Target, the quinol monooxygenase YgiN from Pseudonocardia endophytica: MVARYRTAPADADDVARLLVDYAPQVRDEPGCVSFVAARSPDDPASFVLLEHYRDQSAFDQHVNSEHYAAVARDKIRPLLTERAVEFYDTVE

Starting antibody Fv: VH: QVQLQESGPGLVKPSQTLSLTCTVSAYSITGGGHWNWIRQHPGKGLEWIGYILSSGRIIYNPSLKSRVTISRDTSKNQFSLKLSSVTAADTAVYYCARVGEKGSDNSWGQGTTLTVSS VL: DIQMTQSPSSLSASVGDRVTITCRASQNILNELAWYQQKPGKVPKPLIYSASNLQSGVPSRFSGSGSGTDFTLTISSLQPEDVATYFCHQIGSRLWTFGAGTKLELK

Predicted complex (target, then binder):
Amino acid sequence: MVARYRTAPADADDVARLLVDYAPQVRDEPGCVSFVAARSPDDPASFVLLEHYRDQSAFDQHVNSEHYAAVARDKIRPLLTERAVEFYDTVE
Amino acid sequence: QVQLQESGPGLVKPSQTLSLTCTVSAYSITGGGHWNWIRQHPGKGLEWIGYILSSGRIIYNPSLKSRVTISRDTSKNQFSLKLSSVTAADTAVYYCARVGEKGSDNSWGQGTTLTVSS
Amino acid sequence: DIQMTQSPSSLSASVGDRVTITCRASQNILNELAWYQQKPGKVPKPLIYSASNLQSGVPSRFSGSGSGTDFTLTISSLQPEDVATYFCHQIGSRLWTFGAGTKLELK
Repeated sequence: MVARYRTAPADADDVARLLVDYAPQVRDEPGCVSFVAARSPDDPASFVLLEHYRDQSAFDQHVNSEHYAAVARDKIRPLLTERAVEFYDTVE
Repeated sequence: QVQLQESGPGLVKPSQTLSLTCTVSAYSITGGGHWNWIRQHPGKGLEWIGYILSSGRIIYNPSLKSRVTISRDTSKNQFSLKLSSVTAADTAVYYCARVGEKGSDNSWGQGTTLTVSS
Repeated sequence: DIQMTQSPSSLSASVGDRVTITCRASQNILNELAWYQQKPGKVPKPLIYSASNLQSGVPSRFSGSGSGTDFTLTISSLQPEDVATYFCHQIGSRLWTFGAGTKLELK
């Protein structure tokens, strides 16, 4: 999954900090293969998340997790002026 | 279990400011979740007005943002809605609701009817 | 803003019928959709959270399915007490949106 975030400029550092806290919790999920959050150097209010889960069941467990609700939904989401998600299958 | 109760005037005149209060018991409004105001026009669907987070951050429905203010009083465990310049189109049942960190944590007040009448 | 298109706007069905109500989101909201039941004069009652999880005390004849943009509420065998209006609700963005509702009546 690829997620694209945009924030207000004033909130960008807070979102970065929340993503630093959030990323290890996602990586600890049994079904998470990888999770990378990146911030654009040219547009500090723009972020991309590269998320890889083993299958649909692993992704369902991710969105139902306590850390997803507590951090992603309750703390990060309200700071996002834009959020888009796209799904891909790995070519391997 | 968290309990929510709306209170307000029941009747307001056009151009006045509507003021509603949600009193919360058995749970702190600083304890987590989204603390919402939602309304329903007679015979119509549900319209989300906005929420306040436990942090104090507020998000409004853009269609109402110019007229709406949400606030809280943590010492009274209350959060409030003000809607300015009301018209007959603002006649509705107004609900307060908590949606917690878990999706199963979903609690609503009983609703309070507001009528805007000249 | 994420628009929610709920269909049908109304339907009539007989006791024992399988009933299907749909919601479509204008963009991907993952599983971040809830379903509510509202009887006349009553507060909306939460039925389903995260697209498919039943709230406590909700009868097993209710089920939710879907992810992404297309979501379905199903009543496997309609009972008289299921006469109500049903709403979907998206929380996939910071701005929340309800569907317009589906009024379910007995034939």

The site was mostly helical, running from target Phe59 and Val63 through Tyr68 and Ala70 to a charged group of Arg73, Asp74 and Arg77, followed by Pro78. Target Arg83, Val85 and Phe87 extended it onto a strand and loop. Below, binder residues carry HC (heavy chain) or LC (light chain), and unprefixed residues belong to the target. Numbering is sequential along each chain, with no antibody scheme applied. All structures and binding outcomes were computed, so experiments might tell a different story.

At the start, HC His34 lay against Asp74, HC Leu53 against Pro78 and HC Glu101 against Ala70. LC Leu30 covered Phe59, Val85 and Phe87, while LC Glu32 made a hydrogen bond to Tyr68 and a salt bridge with Arg77. Each trial was built on and compared with the best design so far, called the baseline.

Trial 1 set HC Gly33Val/Leu53Lys against the baseline, and the predicted binding advantage went to the baseline. HC Gly33 in CDR-H1 had only grazed Asp74, and HC Leu53 in CDR-H2 had rested on Pro78. The variant could not be placed reliably on the target, so there were no new contacts to read. Valine may have strained a loop that relied on glycine's flexibility, or lysine may have been a poor partner for the nonpolar proline ring, but the two effects could not be separated.

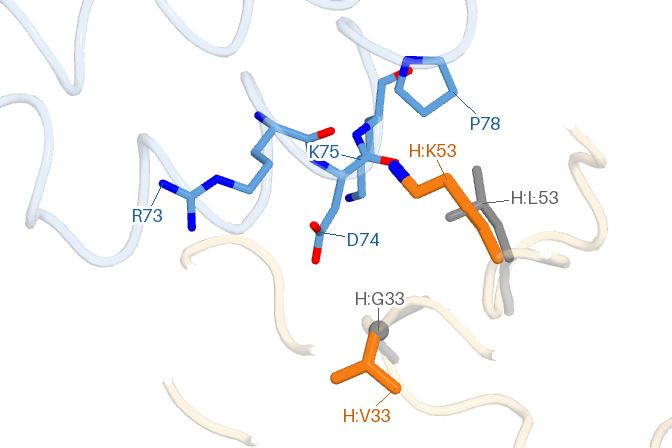
HC Gly33Val/Leu53Lys laid onto the earlier pose near Arg73, Asp74, Lys75 and Pro78, with old side chains gray, new ones orange and target residues blue. Here and below, any dashes link polar atoms that lie close in one sampled model; a bond that most other predictions lack is treated as absent in the text.

The HC Leu53Val variant in trial 2 was a keeper, predicted to bind the target better. Valine is one carbon smaller than leucine, yet it kept the nonpolar contact with Pro78. Elsewhere, LC Glu32 picked up a contact with Val63. The Fv may have settled a little differently, though the local contacts did not explain the gain. HC Val53 was carried forward.

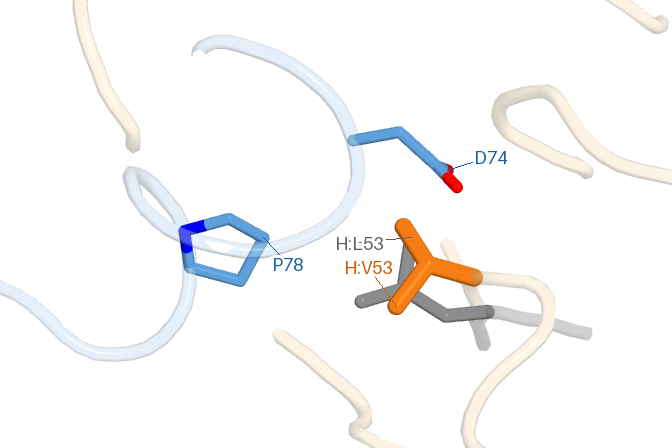
HC Leu53Val beside target Asp74 and Pro78.

Scoring LC Ile91Leu in trial 3 suggested far poorer binding. In the baseline, this CDR-L3 isoleucine leaned on Arg73, and with leucine no dependable binding geometry emerged. The two side chains match in size and are similarly hydrophobic, but isoleucine branches closer to the backbone. Shape therefore seemed to matter, either for meeting the arginine or for supporting the loop.

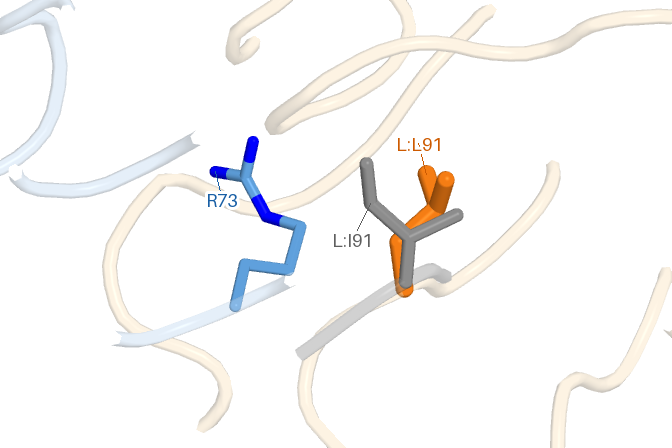
LC Ile91Leu superimposed on the earlier pose, next to target Arg73.

In trial 4, the binder with LC Leu30Tyr was expected to bind much less avidly than the baseline. LC Leu30 in CDR-L1 had nestled against Phe59 and Phe87, whereas the variant's position on the target was uncertain. Leucine suits such a hydrophobic patch. Tyrosine's larger, rigid ring may not have fitted, and its hydroxyl would have been costly to bury without a partner.

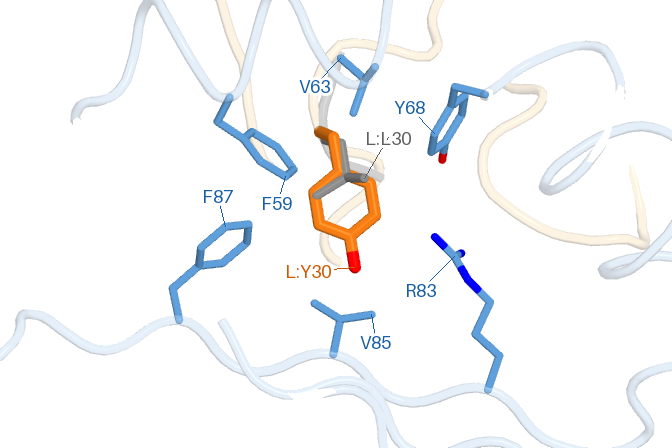
LC Leu30Tyr among target Phe59, Val63, Val85 and Phe87.

Binding-wise, the LC Asn28Asp/Ser93Ile variant in trial 5 was predicted to be severely impaired. LC Asn28 in CDR-L1 had only brushed Phe87, and LC Ser93 in CDR-L3 had scarcely reached Arg77. The variant gave no trustworthy complex, and such faint contacts did not explain so large a loss. A charge beside a hydrophobic patch or a disturbed loop could have contributed.

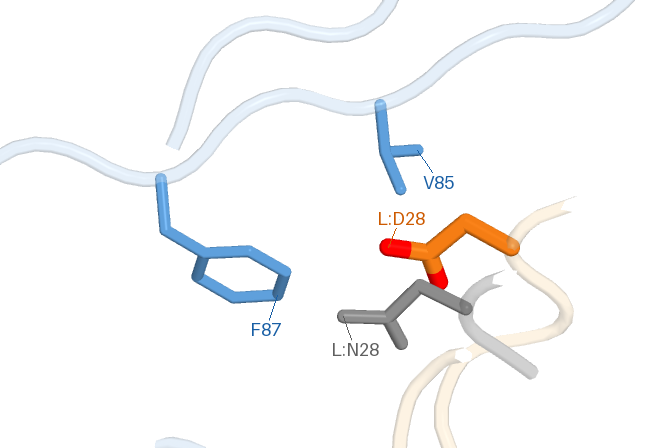
LC Asn28Asp near target Val85 and Phe87.

Trial 6 compared HC Val99Asn/Glu101Leu with the baseline, and the advantage in modelled binding went to the variant. Within CDR-H3, HC Glu101 had touched Ala70 while holding its negative charge close to that of Asp74. Leucine kept the Ala70 contact and removed the like-charge pairing. Neither valine nor asparagine at HC 99 made a consistent target contact here. Relief of repulsion was thus a plausible explanation, although neither substitution was tested alone. Both joined the baseline.

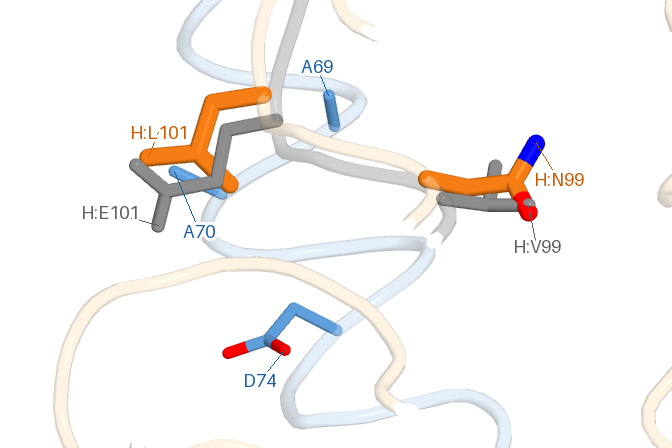
HC Val99Asn/Glu101Leu with target Ala69, Ala70 and Asp74.

The LC Glu32Asp variant in trial 7 was one to drop, computed to bind the target worse. The shorter CDR-L1 acid kept the hydrogen bond and packing with Tyr68 and the salt bridges with Arg73 and Arg77, but no longer reached Val63. HC Lys102 also lost its packing with Glu66, and LC Gly92 its backbone hydrogen bond to Arg77. New contacts of HC Tyr51 with Pro78, HC Leu101 with Asp74 and LC Leu30 with Val85 apparently did not compensate. Holding the same charged partners with a shorter side chain may have shifted the interface.

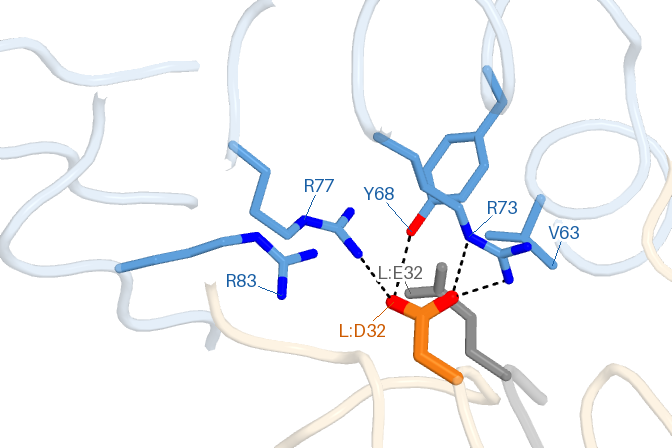
LC Glu32Asp among target Val63, Tyr68, Arg73, Arg77 and Arg83.

Scoring HC His34Thr with LC Asn31Leu/Glu32Asp in trial 8 suggested better binding. In CDR-H1, HC His34 had simply lain against Arg73 and Asp74, whereas threonine, whose hydroxyl can both donate and accept, hydrogen-bonded to both. In CDR-L1, LC Asn31 had touched Val63 and hydrogen-bonded to Asn64. Leucine gave up that bond and spread across Phe59, Asp60 and Val63, covering more nonpolar surface. LC Asp32 held Tyr68 and Arg77 but let go of Val63 and Arg73.

Around them, HC Asn99 and HC Gly100 gained backbone hydrogen bonds to Arg73, HC Val53 moved from Pro78 to Asp74, and HC Gly33 and HC Ser54 lost their hydrogen bonds to Asp74. Since LC Glu32Asp had hurt on its own, the gain probably came from one or both of its companions, or from the combination. All three were carried forward.

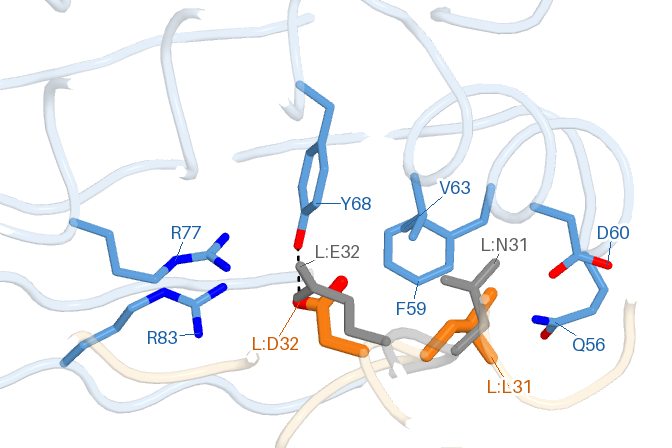
LC Asn31Leu/Glu32Asp with target Phe59, Asp60, Val63, Tyr68 and Arg77.

In trial 9, the binder with LC Asn53Tyr/Gly92Asp was expected to bind less avidly than the baseline. At LC 53 in CDR-L2, a marginal contact with Asn64 gave way to tyrosine lying against Asp60. In CDR-L3, LC Asp92 kept the backbone hydrogen bond to Arg83, added one to Arg77 and formed salt bridges with both. However, HC Thr34 lost its bonds to Arg73 and Asp74, and LC Ile91 its backbone bond to Arg77. The new charge pairs seemingly did not repay those losses.

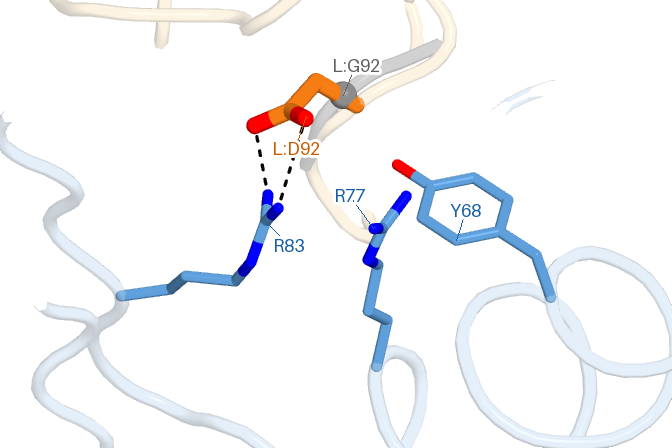
LC Gly92Asp beside target Tyr68, Arg77 and Arg83.

In computed binding, the trial 10 variant, HC Gly100Gln with LC Leu31Arg/Asp32Val, was heavily impaired. It had no reliable placement, so only the old contacts offered clues. HC Gly100 had made a backbone hydrogen bond to Arg73, LC Leu31 had covered Phe59, Asp60 and Val63, and LC Asp32 had engaged Tyr68 and Arg77. Glutamine may have reshaped CDR-H3, arginine brought charge to a largely nonpolar patch, and valine could not replace the acid's polar bonds. Any of these could have been responsible.

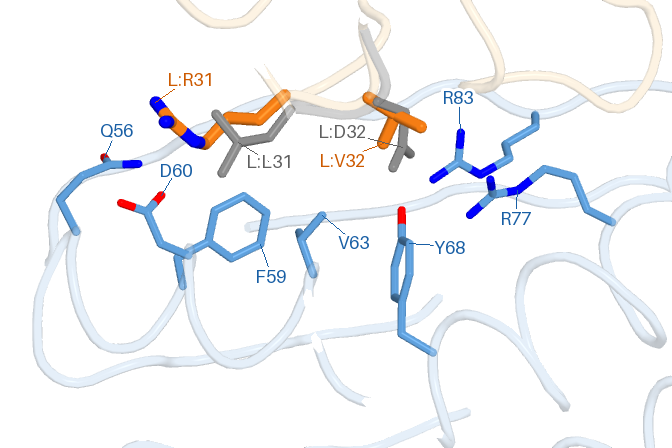
LC Leu31Arg/Asp32Val overlaid on the earlier pose, with target Phe59, Asp60, Val63, Tyr68 and Arg77.

Trial 11, HC Asn99Thr versus the baseline, was a tie in predicted binding. Both residues made the same backbone hydrogen bond from CDR-H3 to Arg73, which probably explained why exchanging one small polar side chain for another mattered so little. HC Asn99 stayed.

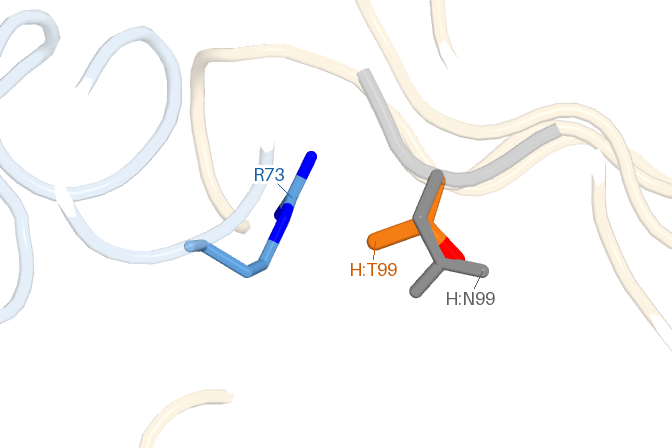
HC Asn99Thr next to target Arg73.

The HC Val53Leu variant in trial 12 brought no gain and no loss in modelled binding. Restoring the original leucine kept the Asp74 contact and added one with Pro78, without any evident benefit. Valine's earlier advantage thus seemed to depend on its surroundings, which had since changed. The baseline retained HC Val53.

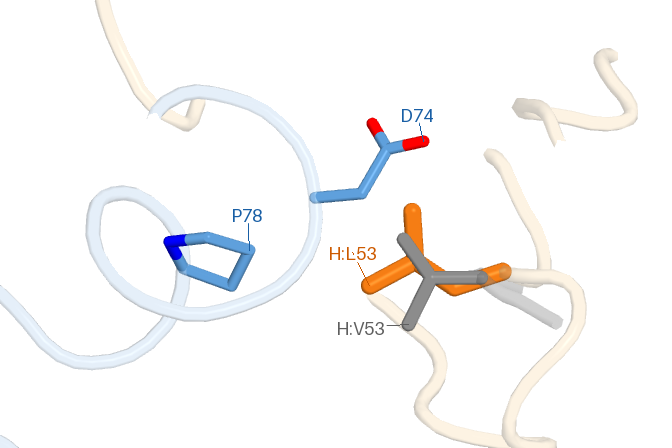
HC Val53Leu beside target Asp74 and Pro78.

Scoring HC Val53Tyr in trial 13 suggested much poorer binding. Like leucine, tyrosine reached both Asp74 and Pro78, and LC Arg94 gained a hydrogen bond to the Pro78 backbone. But HC Thr34 lost its bonds to Arg73 and Asp74, and HC Asn99 its backbone bond to Arg73. The bulky ring probably disrupted a neighbouring polar network that valine and leucine both left intact.

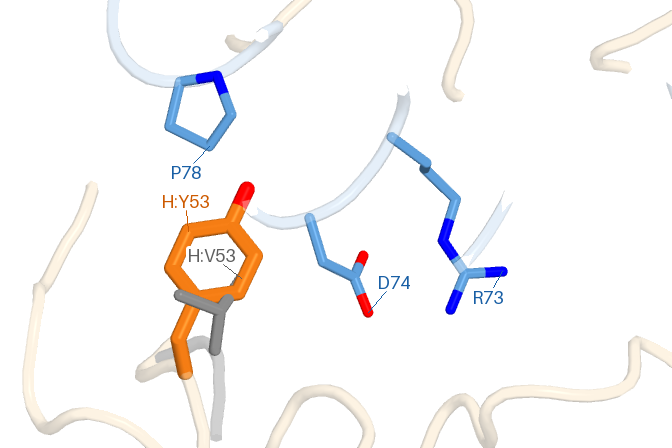
HC Val53Tyr with target Arg73, Asp74 and Pro78.

In trial 14, the binder with HC Thr34Gln and LC Arg94Gln was expected to bind far less avidly than the baseline. HC Gln34 still hydrogen-bonded to Asp74 but merely rested against Arg73. In CDR-L3, LC Gln94 kept the hydrogen bond to the Leu80 backbone while its packing moved from Pro78 to Arg77. LC Trp96 also lost contact with Arg73. A looser hold on Arg73 and Pro78 was a likely cause, though the blame could not be assigned to either substitution.

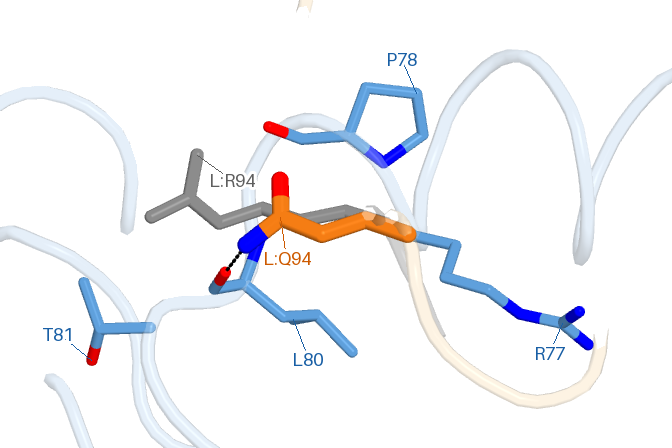
LC Arg94Gln near target Arg77, Pro78, Leu80 and Thr81.

Binding-wise, the LC Arg94Phe variant in trial 15 was predicted to be greatly impaired. Phenylalanine lay against Arg77, Leu80 and Thr81, but it left Pro78, and its ring could not donate a hydrogen bond to the Leu80 backbone. HC Thr34 lost its bonds to Arg73 and Asp74, and LC Trp96 came away from Arg73. This single substitution suggested that LC Arg94 helped position both chains on the target.

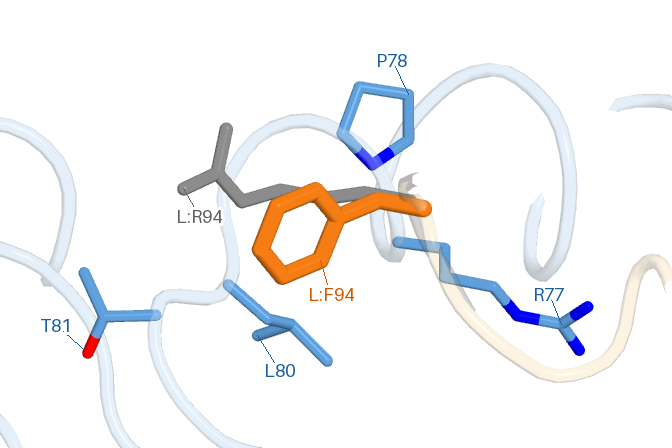
LC Arg94Phe near target Arg77, Pro78, Leu80 and Thr81.

The best design overall came from trial 8 and was predicted to bind far better than the start. It carried HC His34Thr/Leu53Val/Val99Asn/Glu101Leu and LC Asn31Leu/Glu32Asp, and its interface was modelled with confidence.

Final sequence: VH: QVQLQESGPGLVKPSQTLSLTCTVSAYSITGGGTWNWIRQHPGKGLEWIGYIVSSGRIIYNPSLKSRVTISRDTSKNQFSLKLSSVTAADTAVYYCARNGLKGSDNSWGQGTTLTVSS VL: DIQMTQSPSSLSASVGDRVTITCRASQNILLDLAWYQQKPGKVPKPLIYSASNLQSGVPSRFSGSGSGTDFTLTISSLQPEDVATYFCHQIGSRLWTFGAGTKLELK

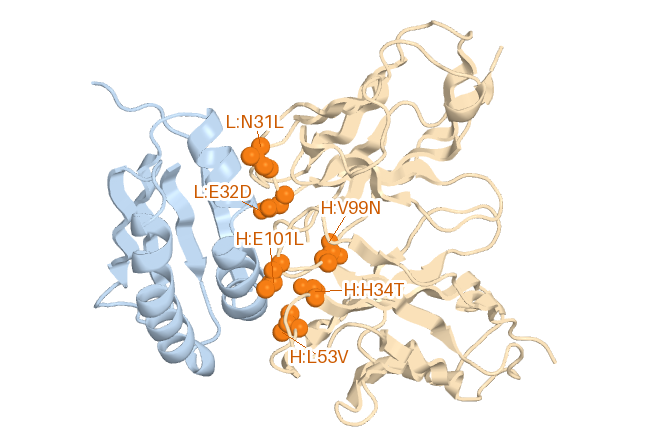
The whole final complex, with the target pale blue, the binder pale orange and side chains that differ from the start shown as orange spheres.

Taken together, the predictions favored a binder that hydrogen-bonded to target Arg73 and Asp74, using threonine at HC 34 supported by backbone bonds from HC 99 and HC 100 to Arg73. They favored leucines at LC 30 and LC 31 over the patch formed by Phe59, Val63, Val85 and Phe87, and an uncharged leucine at HC 101 against Ala69 and Ala70. An acid at LC 32 suited Tyr68 and Arg77, although aspartate came out ahead only alongside other substitutions. Isoleucine at LC 91 and arginine at LC 94, the latter holding Pro78 and the Leu80 backbone, were best left alone. There was some freedom at HC 53 (valine or leucine) and HC 99 (asparagine or threonine).

The predictions disfavored the aromatic residues tried at LC 30, HC 53 and LC 94, and probably an acid next to Asp74. They also argued against adding contacts at the expense of the bonds around Arg73 and Asp74, since every variant seen to lose those made by HC Thr34 fared worse, even when it gained salt bridges elsewhere.